The binder covered a patch on a hemerythrin-like domain-containing protein from Bacteroidota where the C-terminal helix lay beside a second helix and a loop near the N terminus. The patch mixed hydrophobic side chains, charged groups and exposed backbone.

Target: MNNLEWSSTYETGIGKIDNQHKNFLEIITTIQKVEKENSDVKKVMRTINELVKYAQYHFLSEENFMEEINYPEFQLHKQLHYKLIELLNIEKNNLELNQISLSHFLDFAVNWFKNHTVNEDKKIAEFFRAQI

Starting antibody Fv: VH: DVQLQESGPSLVKPSQTLSLTCSVTGDSIASDPWSWIRKFPGNRLEYMGYVMFDDFTGYNPSLKSRISITRDTSKNQYYLDLNSVTTEDTATYYCANKKKGYWGQGTLVTVSA VL: DIVLTQSPATLSVTPGNSVSLSCRASQSVDTALHWYQQKSHESPRLLIKYASTLISGIPSRFSGSGSGTDFTLSINSVETEDFGMYFCQQFKSDALTFGGGTKLEIK

Structure prediction before any mutation:
Amino acid sequence: MNNLEWSSTYETGIGKIDNQHKNFLEIITTIQKVEKENSDVKKVMRTINELVKYAQYHFLSEENFMEEINYPEFQLHKQLHYKLIELLNIEKNNLELNQISLSHFLDFAVNWFKNHTVNEDKKIAEFFRAQI
Amino acid sequence: DVQLQESGPSLVKPSQTLSLTCSVTGDSIASDPWSWIRKFPGNRLEYMGYVMFDDFTGYNPSLKSRISITRDTSKNQYYLDLNSVTTEDTATYYCANKKKGYWGQGTLVTVSA
Amino acid sequence: DIVLTQSPATLSVTPGNSVSLSCRASQSVDTALHWYQQKSHESPRLLIKYASTLISGIPSRFSGSGSGTDFTLSINSVETEDFGMYFCQQFKSDALTFGGGTKLEIK
Repeated sequence: MNNLEWSSTYETGIGKIDNQHKNFLEIITTIQKVEKENSDVKKVMRTINELVKYAQYHFLSEENFMEEINYPEFQLHKQLHYKLIELLNIEKNNLELNQISLSHFLDFAVNWFKNHTVNEDKKIAEFFRAQI
Repeated sequence: DVQLQESGPSLVKPSQTLSLTCSVTGDSIASDPWSWIRKFPGNRLEYMGYVMFDDFTGYNPSLKSRISITRDTSKNQYYLDLNSVTTEDTATYYCANKKKGYWGQGTLVTVSA
Repeated sequence: DIVLTQSPATLSVTPGNSVSLSCRASQSVDTALHWYQQKSHESPRLLIKYASTLISGIPSRFSGSGSGTDFTLSINSVETEDFGMYFCQQFKSDALTFGGGTKLEIK
């Protein structure tokens, strides 16, 4: 399991968005800690539910920011958010049904985060920087 | 008709805080980013930072330890505070909304003992 | 910080002639570069966005080209209102930086 630390490669330069990305990674770290402490399954699942809810909140914050700056690919990016939440919920359900391991779920969540943040959120930040 | 007007002291002593106000008329500062830019003697420009909705800010990393940009939407004003100034901070300071192309006329601030 | 080096520092031209102004970046900025004009006693004005896109209302004699590290602002048939300072500015990084400027003046 990769212990994902905050890296400059994840920075968008938009303070609120970067703080939310850091918080998302901290929730993943918390899930790893709760699992290592041999905590019961309910505690692990509560933290996973927190991760999913936080992702939804974060995507809404990004969407509000995109609307404020008139980001031209807003509708496409919003569709990506919908798809990413669907995938995250599918993986959570598979974990609940013991069809995947916790390690598999966490690797999925990390890659899910990396792909979106590095490849898509930085495009929003560049568009914004062109305006300031 | 939109106007941006910088105001504040024209002379500041080294080690003190430089404080400027930008007063905006004809548009609301509640939306868009609103920036501070300075022009040094010799015509070099430096982007300092911005403030926007929800009091988001972004600062030039070279200034990050000593700069603060804030706003008061009820007065339609935003502010620059630059701490611990030196003579190297002598410049003409502009407030601006670069997205819409609005700029103030600039105010010269001299840092001298 | 990404350093933008503009050359020449001063360019003297007779109206009607064409000129090219150079901006070179210390590392790639892709197309994340703007060109500004600043006439004496005026605020800066955006001319070209994203290296090559002309801003609405700017005369078509202005054009921009380049990507990566080498950028050019071209002015075909310079007019008397074009004299002044020209700055490039990159927005690839959070530390937004300007070039040192090129002064365009009458020969």

Heavy- and light-chain residues carry the prefixes H: and L:, target residues have none, and numbering runs sequentially along each chain. All structures and effects on binding were computed predictions, not measurements.

The first design, H:Y50→S with H:D54→S, was predicted to bind more weakly than its parent, the starting antibody. H:Y50 had rested against F128 and I132, and H:D54 had formed a salt bridge with K16. The serines only grazed I132 and K16, respectively, so hydrophobic packing and a charge pair disappeared together.

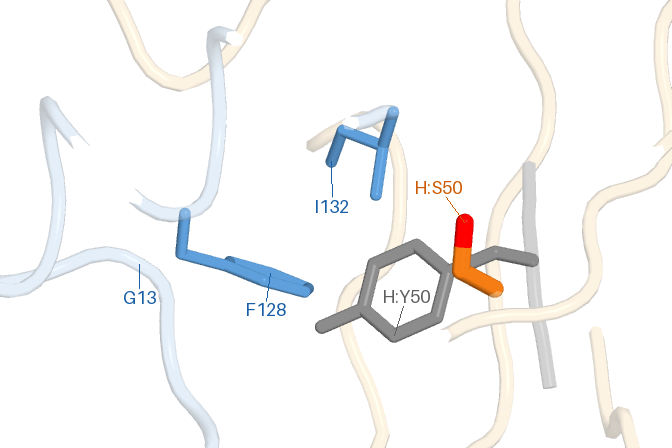
H:Y50→S is shown with G13, F128 and I132, the old side chain in gray, the new in orange and target residues in blue. Here and below, any dashes link polar atoms that lie close in one sampled model; the text counts only contacts that most of the models share.

With H:S31→R and H:F53→K, computed binding went up, and this design became the parent. H:F53 had lain against F65 and E68, whereas lysine formed a salt bridge with E68. H:R31, like the serine, only brushed E68 in this model. Positive charge near that carboxylate probably helped, although contacts also shifted elsewhere.

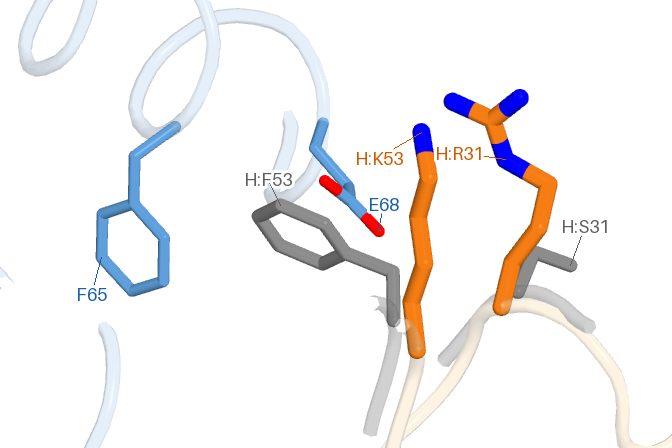
H:F53→K and H:S31→R are shown with F65 and E68.

Combining H:S35→R with L:F91→K gave a far poorer predicted binder. H:S35 had hydrogen-bonded to the I132 backbone, and L:F91 had lain across E126, R129 and A130. The new complex could not be modelled reliably, so poor accommodation of long, charged side chains was only a possible explanation.

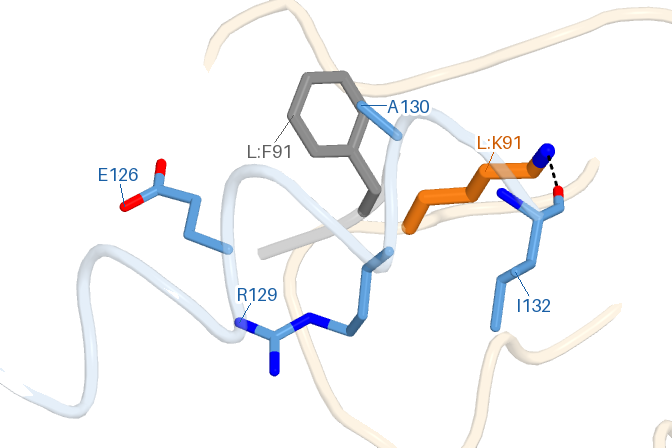
L:F91→K is shown with E126, R129, A130 and I132.

The pair H:F56→D and L:D94→I was predicted to boost binding and was carried forward. Aspartate kept the phenylalanine's contact with K16 and added a hydrogen bond to its backbone. L:I94 gave up a salt bridge with R129 to lie along E11, T12 and G13. Nearby, H:T57 gained a backbone hydrogen bond with G15. A closer fit around the target's loop plausibly explained the gain, though neither substitution was tested alone.

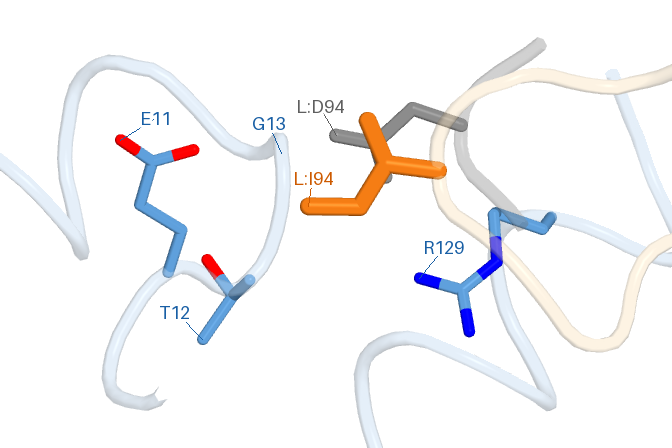
L:D94→I is shown with E11, T12, G13 and R129.

H:S35→P was predicted to be neutral, and the parent stayed unchanged. In this parent the serine scarcely reached I132, and proline did likewise, so little changed at the interface.

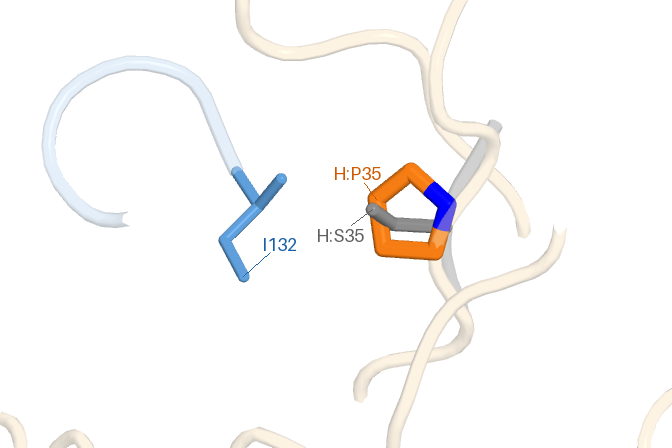
H:S35→P is shown with I132.

Computed binding went down sharply with H:K99→D and L:F91→V. H:D99 touched Q131 but lacked the lysine's backbone hydrogen bond to it. L:V91 still met R129 but lost the hydrogen bond there and the packing against E126 and A130, while L:H34 also let go of A130. Together the substitutions appeared to loosen the hold on the C-terminal helix.

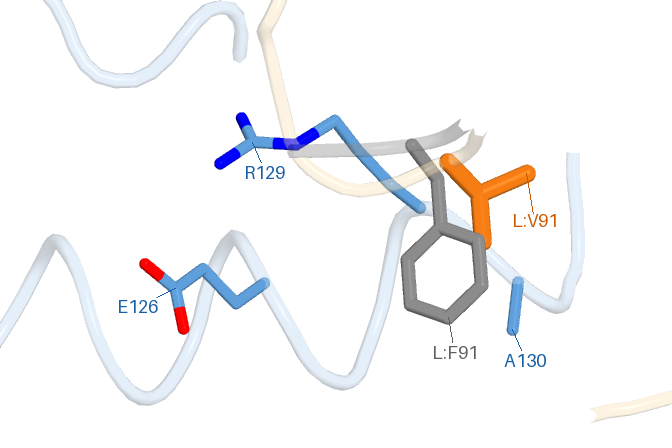
L:F91→V is shown with E126, R129 and A130.

The design carrying H:S35→I was predicted to bind more tightly and became the parent. Isoleucine nestled against I132, which serine had hardly reached, and H:D56 gained a hydrogen bond to the G15 backbone. The branched hydrocarbon probably filled space beside the target's terminal residue that serine and proline had left open.

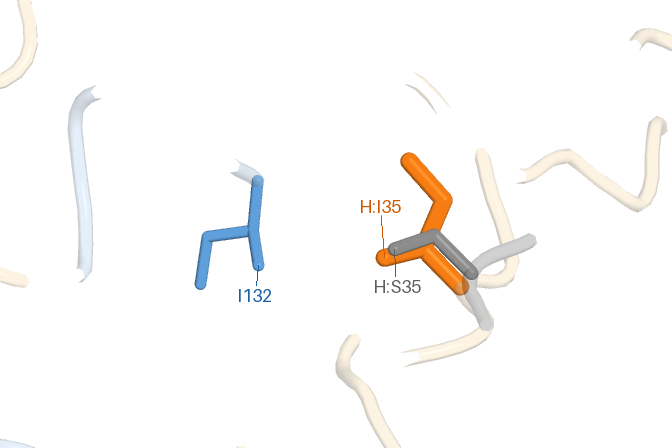
H:S35→I is shown with I132.

Together, H:R31→K and L:I94→S were predicted to diminish binding. In this parent H:R31 formed a salt bridge with E68, which lysine failed to keep despite its equal charge. L:S94 only skimmed the loop that isoleucine had covered from E11 to G13, and H:D56 lost its bond to G15. Side-chain reach may have mattered at either position.

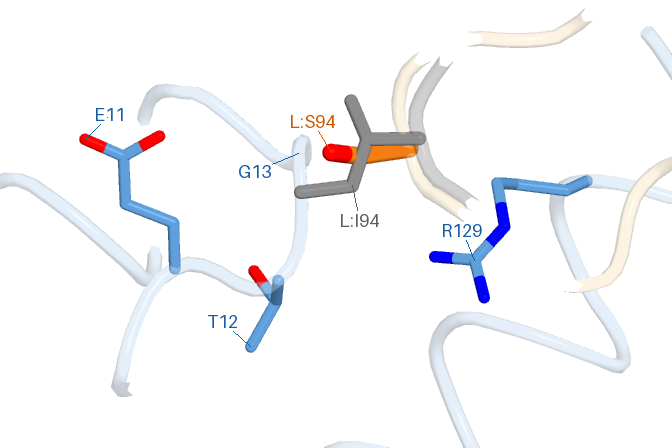
L:I94→S is shown with E11, T12, G13 and R129.

H:D54→G with L:Y50→W left computed binding about the same, and neither was kept. Glycine gave up the salt bridge with K16, while tryptophan retained the tyrosine's contact with A130 and extended to E126. Either both changes mattered little or they offset each other.

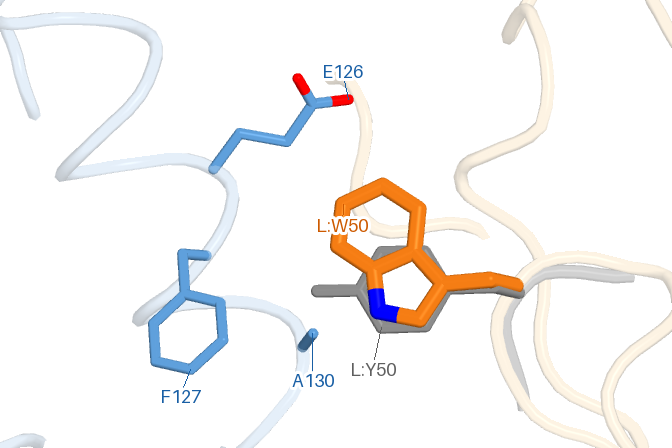
L:Y50→W is shown with E126, F127 and A130.

H:D56→L was predicted to be deleterious. Leucine made contact with I14, K16 and F65, but its side chain could not replace the aspartate's hydrogen bonds to the G15 and K16 backbone. The H:D54 salt bridge also disappeared. This site seemed to value a hydrogen-bond acceptor above added hydrophobic surface.

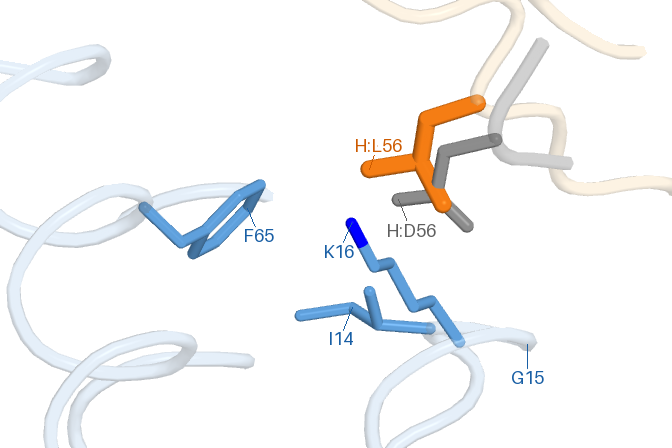
H:D56→L is shown with I14, G15, K16 and F65.

On its own, H:D54→G was predicted to be neutral and was not adopted. Glycine made no lasting target contact, so the salt bridge with K16 appeared dispensable, as can happen when water competes for charged groups. By inference, L:Y50→W had also done little.

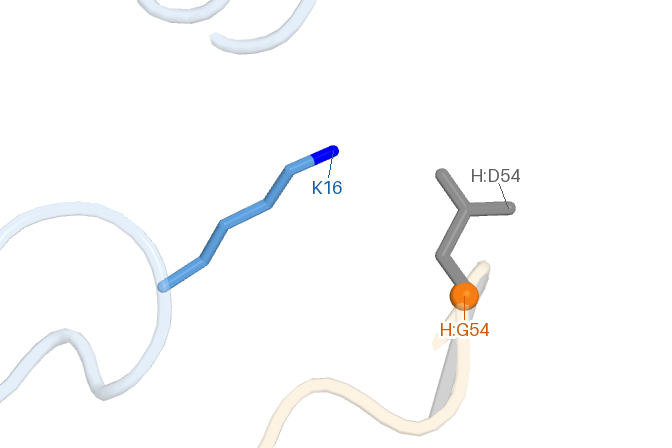
H:D54→G is shown with K16.

H:R31→E with H:D56→Y produced a poorer predicted binder. Glutamate replaced the salt bridge to E68 with a presumably repulsive negative charge. Tyrosine, like leucine, leaned on I14, K16 and F65 at the expense of the aspartate's hydrogen bonds. H:K99 also lost its backbone bond to Q131, and either substitution could have driven the decline.

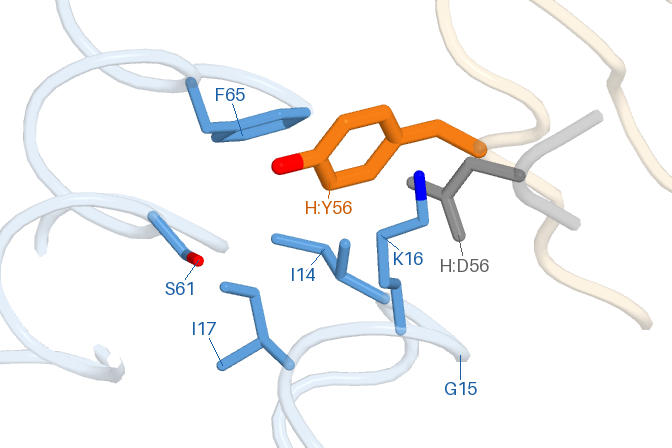
H:D56→Y is shown with I14, G15, K16 and F65.

The design with H:Y50→K and L:F91→L was predicted to bind far more weakly. In the parent, H:Y50 had covered F128, and L:F91 had spanned E126, R129 and A130. No dependable arrangement emerged for the new complex, leaving its contacts unknown, but removing both rings plausibly deprived the helix of broad packing surfaces.

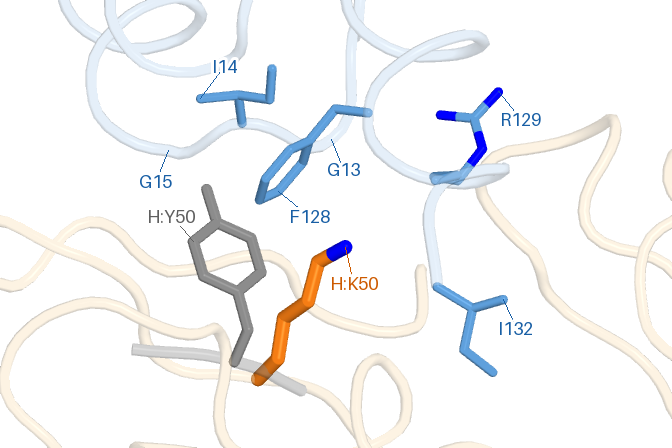
H:Y50→K is shown with G13, I14, G15, F128, R129 and I132.

With H:M52→N and H:K98→I, computed binding went down. Methionine had pressed against F65 and F128, which the shorter, polar asparagine hardly reached. H:I98 lost the lysine's packing and its hydrogen bond to the I132 backbone. H:I35 also slipped off I132, and the H:R31 and H:D54 salt bridges broke, suggesting a wider disturbance.

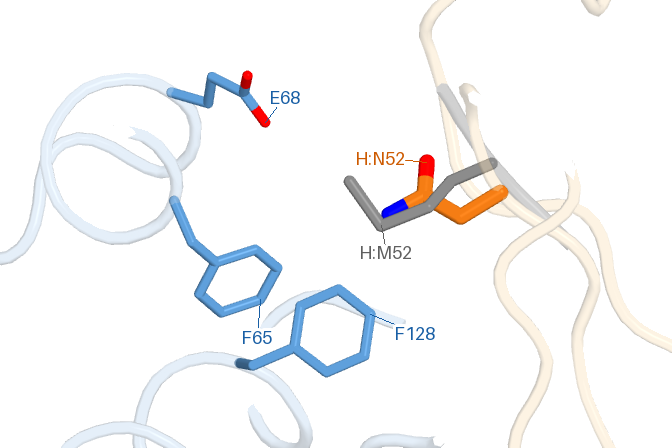
H:M52→N is shown with F65, E68 and F128.

The best design overall carried H:S31→R, H:S35→I, H:F53→K, H:F56→D and L:D94→I, and was a far better predicted binder than the starting antibody.

Final design: VH: DVQLQESGPSLVKPSQTLSLTCSVTGDSIARDPWIWIRKFPGNRLEYMGYVMKDDDTGYNPSLKSRISITRDTSKNQYYLDLNSVTTEDTATYYCANKKKGYWGQGTLVTVSA VL: DIVLTQSPATLSVTPGNSVSLSCRASQSVDTALHWYQQKSHESPRLLIKYASTLISGIPSRFSGSGSGTDFTLSINSVETEDFGMYFCQQFKSIALTFGGGTKLEIK

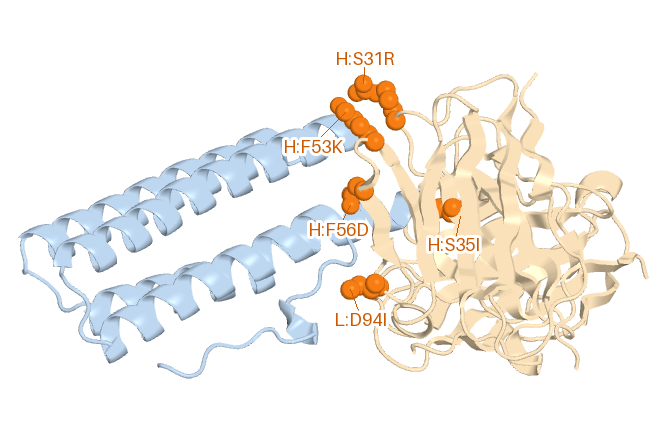
The final complex is shown with the target in pale blue, the binder in pale orange and substituted side chains as orange spheres.

The predictions favored a binder that enclosed the target's C-terminal end, with aromatic H:Y50 and L:F91 on the helix, hydrophobic H:M52 across F65 and F128, and H:I35 against I132. H:K98 and H:K99 added hydrogen bonds to the terminal backbone. Around this core, they favored positive H:R31 and H:K53 near E68, a small acceptor at H:D56 for the G15 and K16 backbone, and hydrophobic L:I94 along the loop. Only the preferences for H:I35 and H:D56 rested on single substitutions, and the others were inferred from pairs.

H:D54 and L:Y50 tolerated the changes tried. The predictions disfavored a bulky hydrophobe in place of H:D56, as well as designs that removed the core aromatic rings, introduced charge into that core, shortened H:M52 or L:I94, or set an acid beside E68.